The target is a DUF4142 domain-containing protein from Aurantimonadaceae, or possibly one domain of it.

Target sequence: MKTQFLTIAAIVALGLSAPAHAQTQAAPDGGAAMGESAMDTDKTAMPAPQNVKTATNFVPMAAVSNSFEIESSNLALTKSQNEDVRGFAEMMATDHSNAAMKMQQAVEESGTGLTVPTGLDARHQTMLDELSAADDSEFDAAYIAMQQKAHDEAVTLFTAYSQNGEDGPIKTFAANTLPTLKEHKQMVDAMK

Starting binder sequence: DDEFAKEFRVILDQFLRMARILFEEFFGDDDDGDEEKEEKFARQLPFLFKLFLSMFYRRFIRRL

Predicted structure:
Amino acid sequence: MKTQFLTIAAIVALGLSAPAHAQTQAAPDGGAAMGESAMDTDKTAMPAPQNVKTATNFVPMAAVSNSFEIESSNLALTKSQNEDVRGFAEMMATDHSNAAMKMQQAVEESGTGLTVPTGLDARHQTMLDELSAADDSEFDAAYIAMQQKAHDEAVTLFTAYSQNGEDGPIKTFAANTLPTLKEHKQMVDAMK
Amino acid sequence: DDEFAKEFRVILDQFLRMARILFEEFFGDDDDGDEEKEEKFARQLPFLFKLFLSMFYRRFIRRL
Repeated sequence: MKTQFLTIAAIVALGLSAPAHAQTQAAPDGGAAMGESAMDTDKTAMPAPQNVKTATNFVPMAAVSNSFEIESSNLALTKSQNEDVRGFAEMMATDHSNAAMKMQQAVEESGTGLTVPTGLDARHQTMLDELSAADDSEFDAAYIAMQQKAHDEAVTLFTAYSQNGEDGPIKTFAANTLPTLKEHKQMVDAMK
Repeated sequence: DDEFAKEFRVILDQFLRMARILFEEFFGDDDDGDEEKEEKFARQLPFLFKLFLSMFYRRFIRRL
């Protein structure tokens, strides 16, 4: 059992060089169905973060927020030479990856049949593209500003759902994660 | 492509760190072997895979 898991982890590291065809065909197709119900093909506007009361809205919004935090922070670890920014980014990449995994667990325990998306919406993809294209001299300020905005939105979203969401594991996840998000917000607000 | 290699290493290192955290949470100093804990690990690891493969696609394939 344990030896088999170590072998799986090693295969994953090698498989990250696999051709794009596998990503284009199978797993993202589940994402396309999720997008149809949540983000990509459903023209229904998502509610404002403070008005989110259903897991159907919370899960995709929280998932996209987590994915953006991880990816933008990996960019910061690639591009920034400011040790305070890099330290914050390492925390963001780790804490938001853990939050995504905890949310997946909560969704599975909920019995709702919801799927946790792993992609970005158009707005967050645009933000990530802007960070990727930023000059070295502008990157840190752009990253910090985006982190401040993203955490304001996340604290609002998680507060609303932890207070007004359906009782169950997903609401509990939101309540348990909210203190970490508030701590992140305090940290990034101090980094100016 | 030094920037490509640097970004790839950052993402890979993050994935490996999360895999280690998951492994230690499941197999750490706790004695168990209970089936529920094993089932949680078996579901969580593929999701971690999906999460990081999605990021690799967006950063390295979509840009091409």

All structures and binding outcomes here came from computational prediction, not from measurement.

E7L with L22F was predicted to make the binder much looser than the running best, at that point the starting design. E7 in binder helix 1 had rested against target T78, and L22 against target M101. The variant could not be placed reliably on the target, so the contacts offered no explanation.

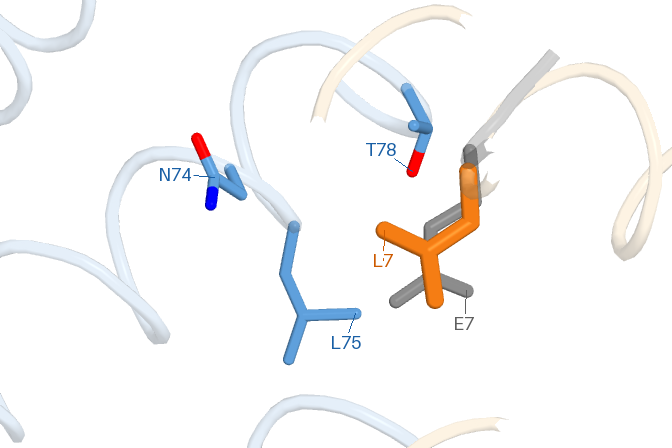
E7L near target N74, L75 and T78, with the old side chain in gray, the new one in orange and target residues in blue. Here and below, any dashes link polar atoms that lie close in one sampled model; a bond that most other predictions lack is treated as absent in the text.

Our model estimated that R43A left binding about unchanged. R43 in binder helix 2 had formed a salt bridge with target E108, which alanine only grazed. The binder shifted and its Q14 gained a hydrogen bond to target N74. The salt bridge seemed dispensable, and the running best stayed the same.

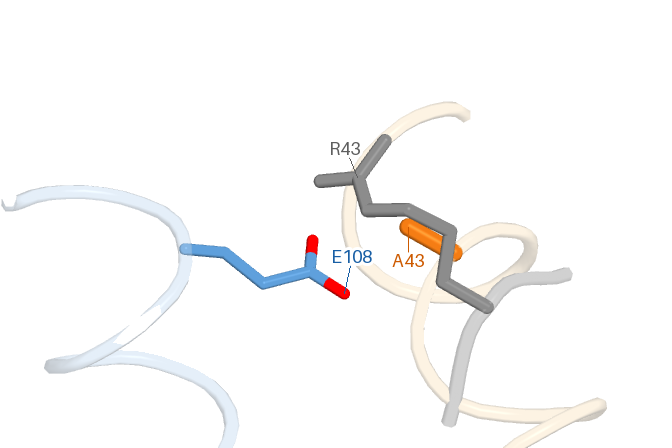
R43A near target E108.

F52Y was predicted to improve binding. F52 in binder helix 2 had hardly reached target S97, whereas tyrosine hydrogen-bonded to it and lay against target I70. The added hydroxyl plausibly gave the serine a polar partner while the ring supplied nonpolar contact, though the binder also shifted. This variant became the running best.

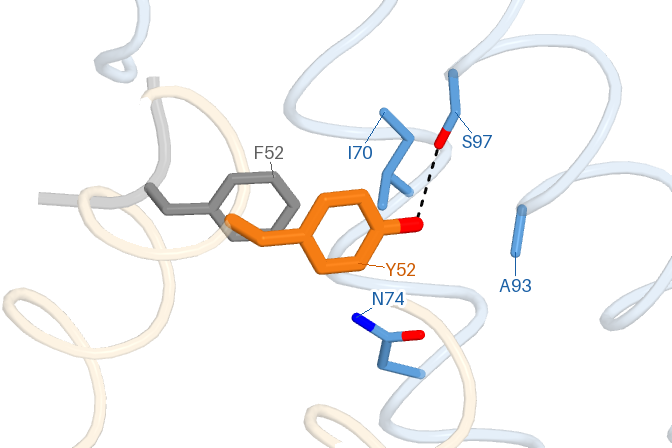
F52Y near target I70, N74, A93 and S97.

K6Y was expected to make the binder looser than the running best. K6 in binder helix 1 had touched target T78 and hydrogen-bonded to its backbone. Tyrosine kept only the touch, and binder V10 lost contact with target N74 and T78. A flexible lysine may reach that backbone more easily than a rigid ring can.

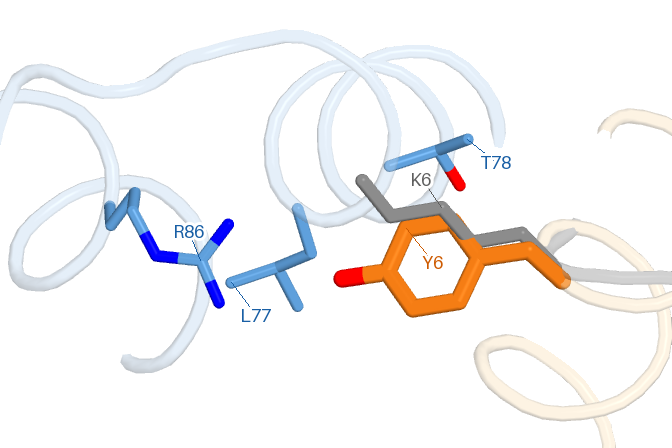
K6Y near target L77, T78 and R86, with the old binder laid onto the new pose.

Our model estimated that V10I made little difference to binding. In binder helix 1, both side chains sat against target N74, L77 and T78. The extra carbon found no new partner despite a shift in pose, suggesting that either branched residue fit. Valine was retained.

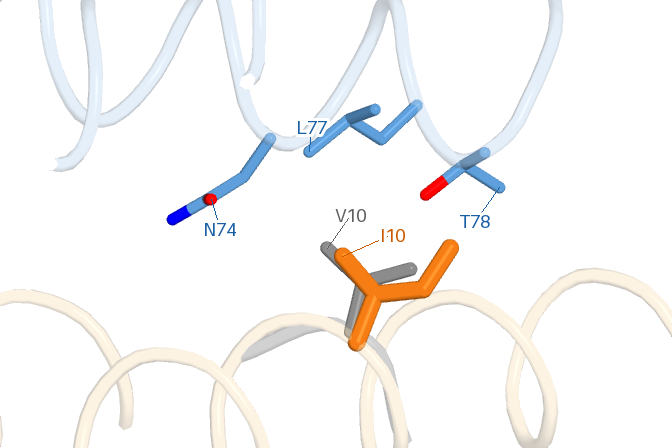
V10I near target N74, L77 and T78, with the old binder laid onto the new pose.

Y52V with M55N was predicted to impair binding severely. In binder helix 2, Y52 had contacted target I70 and S97, and M55 had covered target I70 and E71. No dependable pose emerged. Losing both the hydroxyl and the nonpolar bulk around I70 was a plausible cause, but the mutations could not be judged separately.

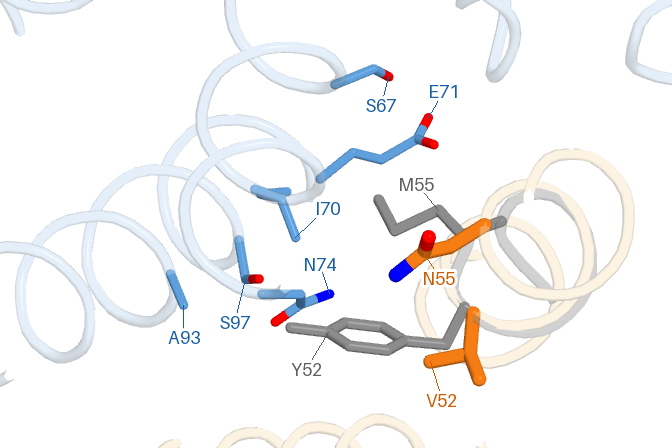
M55N and Y52V near target S67, I70, E71, N74, A93 and S97, with the variant laid onto the earlier design's pose.

A5E, Q14Y and Y57A together were expected to make the binder far looser. Q14 in binder helix 1 had touched target L77 and hydrogen-bonded to target E90, while binder A5 and Y57 had no lasting target contacts. Tyrosine may have been too bulky at position 14, but the predicted complex was too uncertain to tell.

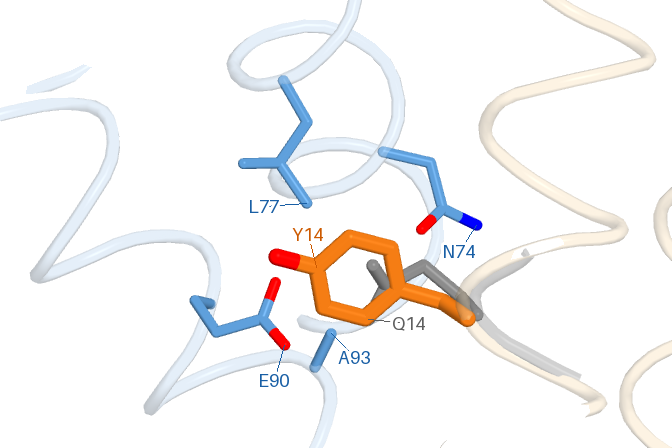
Q14Y near target N74, L77, E90 and A93, with the variant laid onto the earlier design's pose.

Our model estimated that E7A with I11V diminished binding. Both mutations shortened side chains in binder helix 1, yet position 7 still brushed target T78 and position 11 still met target N74. The binder moved, losing hydrogen bonds from its R17 to target T94 and from its R59 to target S132. The cost may therefore have been indirect.

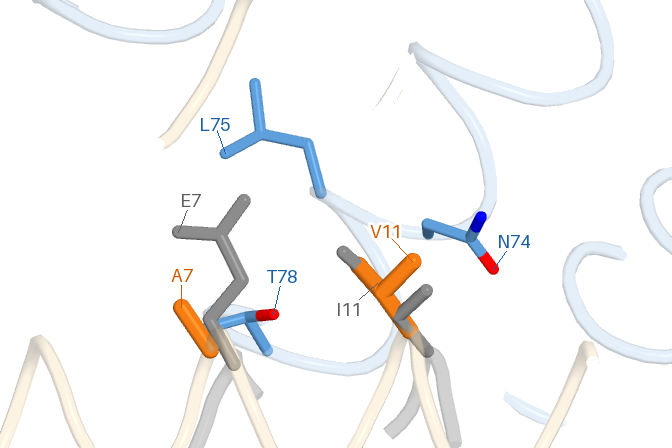
I11V and E7A near target N74, L75 and T78.

S54Y with Y57E was predicted to impair binding. S54 in binder helix 2 had hydrogen-bonded to the side chain and backbone of target T118, in a loop. Tyrosine lay against T118 and G119 without those bonds, and binder R58 also lost its bond to the T118 backbone. Position 57 had no stable contact either way. The loop may prefer a small polar neighbor, although S54Y was not tested alone.

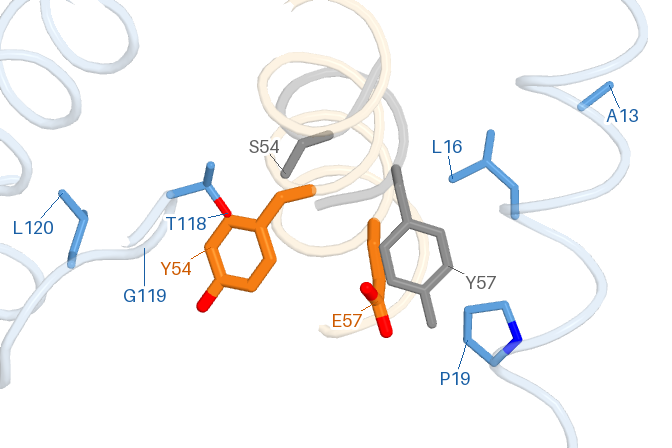
S54Y and Y57E near target A13, L16, P19, T118, G119 and L120.

M18Y with Y52F was expected to give a looser binder. M18 in binder helix 1 had rested on target T94 and S97. Tyrosine there reached target S97, N98 and M101 and hydrogen-bonded to N98. Meanwhile, phenylalanine at binder position 52 gave up the I70 contact and the S97 hydrogen bond. Undoing the earlier gain could explain the result, leaving the effect of M18Y uncertain.

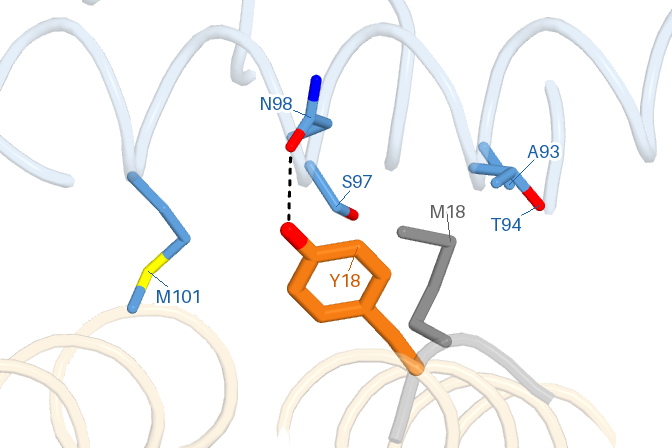
M18Y near target A93, T94, S97, N98 and M101.

Our model estimated that M18T, R59I and R62A together diminished binding sharply. Threonine at binder position 18 kept target S97 but lost T94. R59 in binder helix 2 and R62 in the following loop had hydrogen-bonded to target S132 and Q125, respectively, and their nonpolar replacements held no contact. Binder S54 and R58 also let go of the target T118 backbone. The losses may have compounded one another.

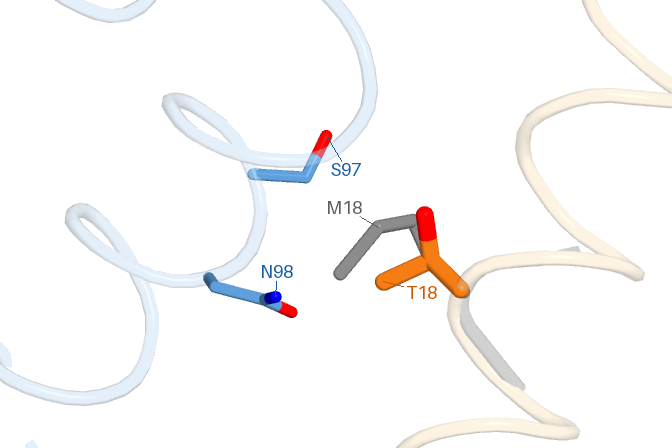
M18T near target S97 and N98, with the old binder laid onto the new pose.

V10I with R59K was predicted to impair binding. Binder position 10 kept its contacts with target N74, L77 and T78, but lysine at 59 lost arginine's hydrogen bond to target S132 and only skimmed target L75. Since V10I alone had been neutral, R59K was the likelier cause, perhaps because lysine offers less reach and fewer ways to hydrogen-bond.

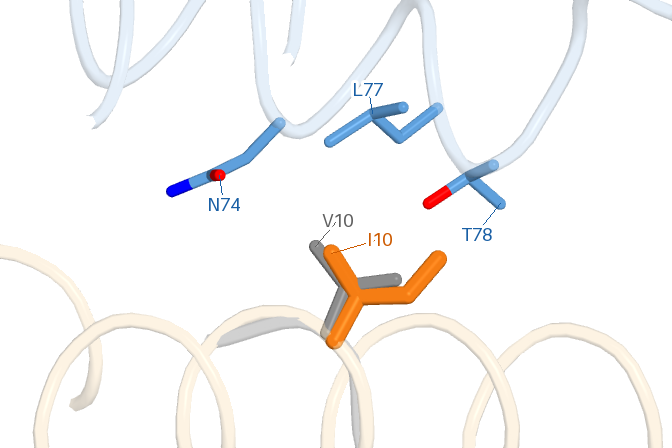
V10I near target N74, L77 and T78, with the old binder laid onto the new pose.

M18S was expected to loosen binding relative to the running best. Binder M18 had lain against target T94 and S97, while serine made only glancing contact with target A93, S97 and M101. As a lone mutation, this suggested that position 18 needed enough bulk to reach the target helix.

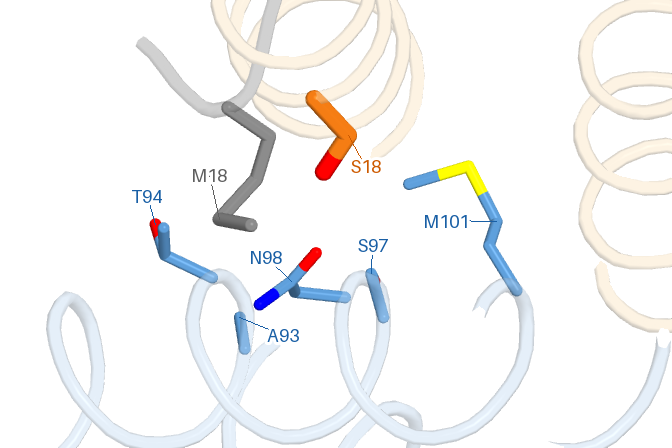
M18S near target A93, T94, S97, N98 and M101.

Our model estimated that E7Q with M55I boosted binding. Binder E7 had only grazed target L75 and T78, whereas neutral glutamine settled against T78. Isoleucine at binder position 55 kept methionine's contacts with target I70 and E71. In the shifted pose, binder M18 reached target N98 and binder Q44 hydrogen-bonded to the target M101 backbone, although binder S54 lost its bond to the T118 backbone. Closer contact at 7 or a stiffer side chain at 55 could have helped. Both mutations entered the running best.

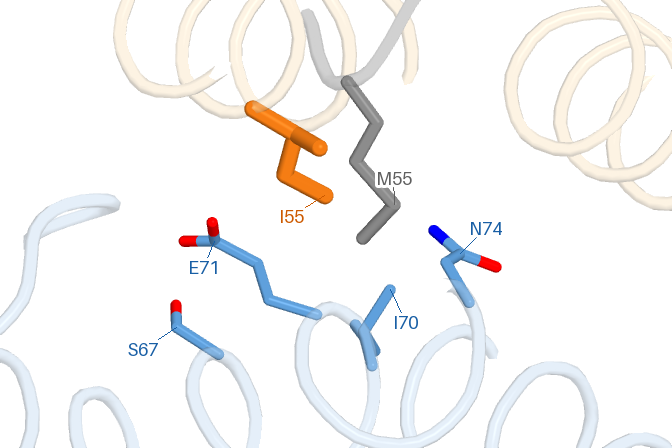
M55I near target S67, I70, E71 and N74.

R20E, P46A and R59Q together were predicted to improve binding. Binder R59 had by then formed a salt bridge with target E71 and touched target L75, and glutamine replaced these with a hydrogen bond to E71. Binder positions 20 and 46 had no lasting target contact before or after, though removing proline may have steadied helix 2. Binder F49 and L53 also gained contact with target L16, and binder L22 with target M101. No mutation could be credited individually, and all three were carried forward.

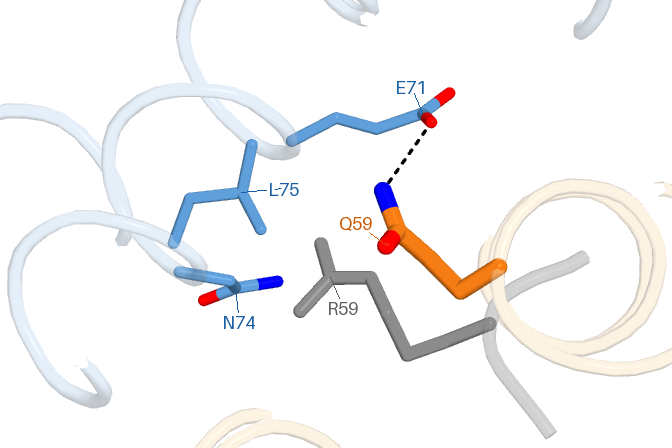
R59Q near target E71, N74 and L75.

L16R in binder helix 1 was expected to leave binding neither tighter nor looser. Neither leucine nor arginine engaged the target consistently. Binder F49 and L53 lost contact with the target's own L16, suggesting that those contacts mattered little. The mutation was not kept.

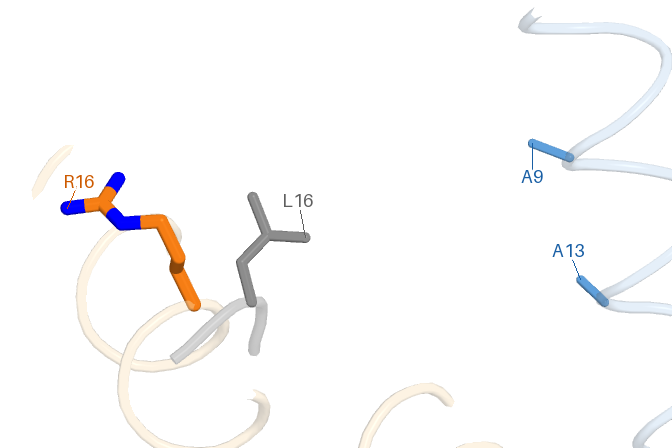
Binder L16R near target A9 and A13.

Our model estimated that D2E, D13R and F49T together left binding about the same. Binder positions 2 and 13 stayed without stable target contacts. F49 in binder helix 2 had touched target V12 and L16, and the smaller threonine kept only V12. This again suggested little dependence on target L16, and the running best was unchanged.

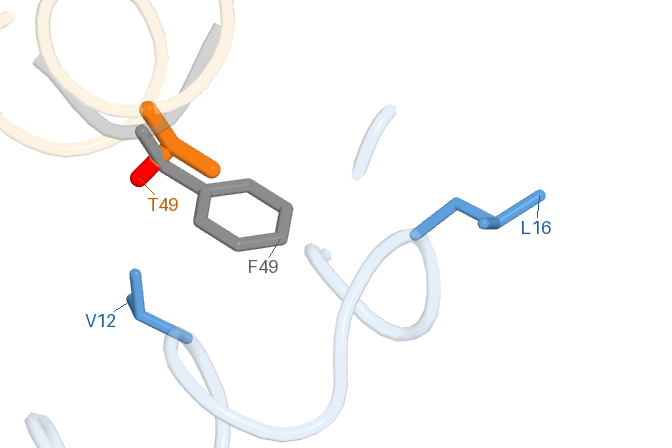
F49T near target V12 and L16.

F47L was predicted to impair binding. F47 in binder helix 2 had nestled among target A100, M101, Q104, V116 and T118, while leucine retained only Q104. The binder shifted, and its K50 also lost target T118. The broad aromatic ring apparently spanned a site between target helix and loop that leucine could not fill.

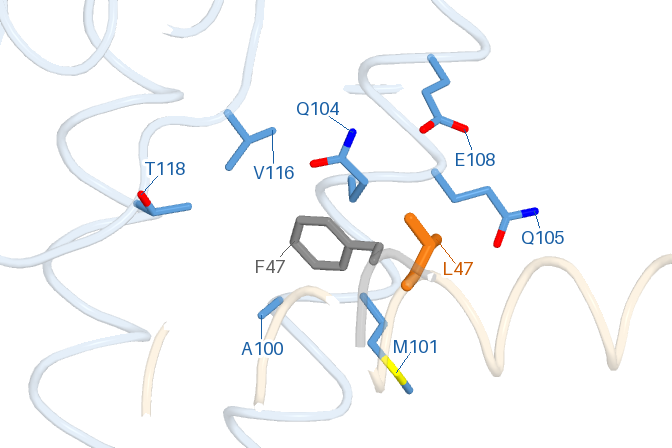
F47L near target A100, M101, Q104, Q105, E108, V116 and T118.

The best design overall carried E7Q, R20E, P46A, F52Y, M55I and R59Q. It had a confidently modelled interface and was predicted to bind far better than the starting design.

Final binder sequence: DDEFAKQFRVILDQFLRMAEILFEEFFGDDDDGDEEKEEKFARQLAFLFKLYLSIFYRQFIRRL

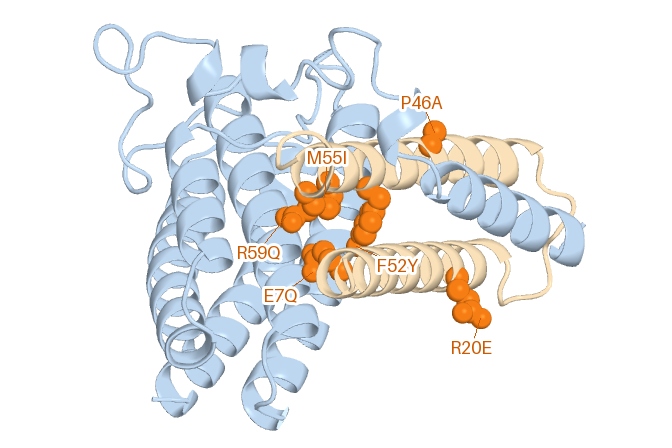
The whole final complex, with the target in pale blue, the binder in pale orange and side chains that differ from the start as orange spheres.

The clearest preferences in the predictions came from single mutations. They favored a large aromatic at binder position 47 against target A100, M101, Q104, V116 and T118, and tyrosine at 52 to hydrogen-bond with target S97. They also favored methionine over serine at 18, against target T94, S97 and N98, and lysine over tyrosine at 6, beside target T78. Valine and isoleucine served equally at 10.

Combined mutations gave less certain support for glutamine at binder position 7 by target T78, isoleucine at 55 over target I70 and E71, glutamine at 59 bonding to E71, and a helix 2 free of proline. Binder S54 and R58 held the target loop around T118 in the final model, and R62 paired with target D129. The salt bridge to target E108 and the contacts with target L16 appeared optional.

The predictions argued against shrinking binder positions 18 or 47 and against removing the hydroxyl at 52. More tentatively, they disfavored bulky rings at 14 or 54 and replacing the polar side chains at 59 and 62 with nonpolar ones.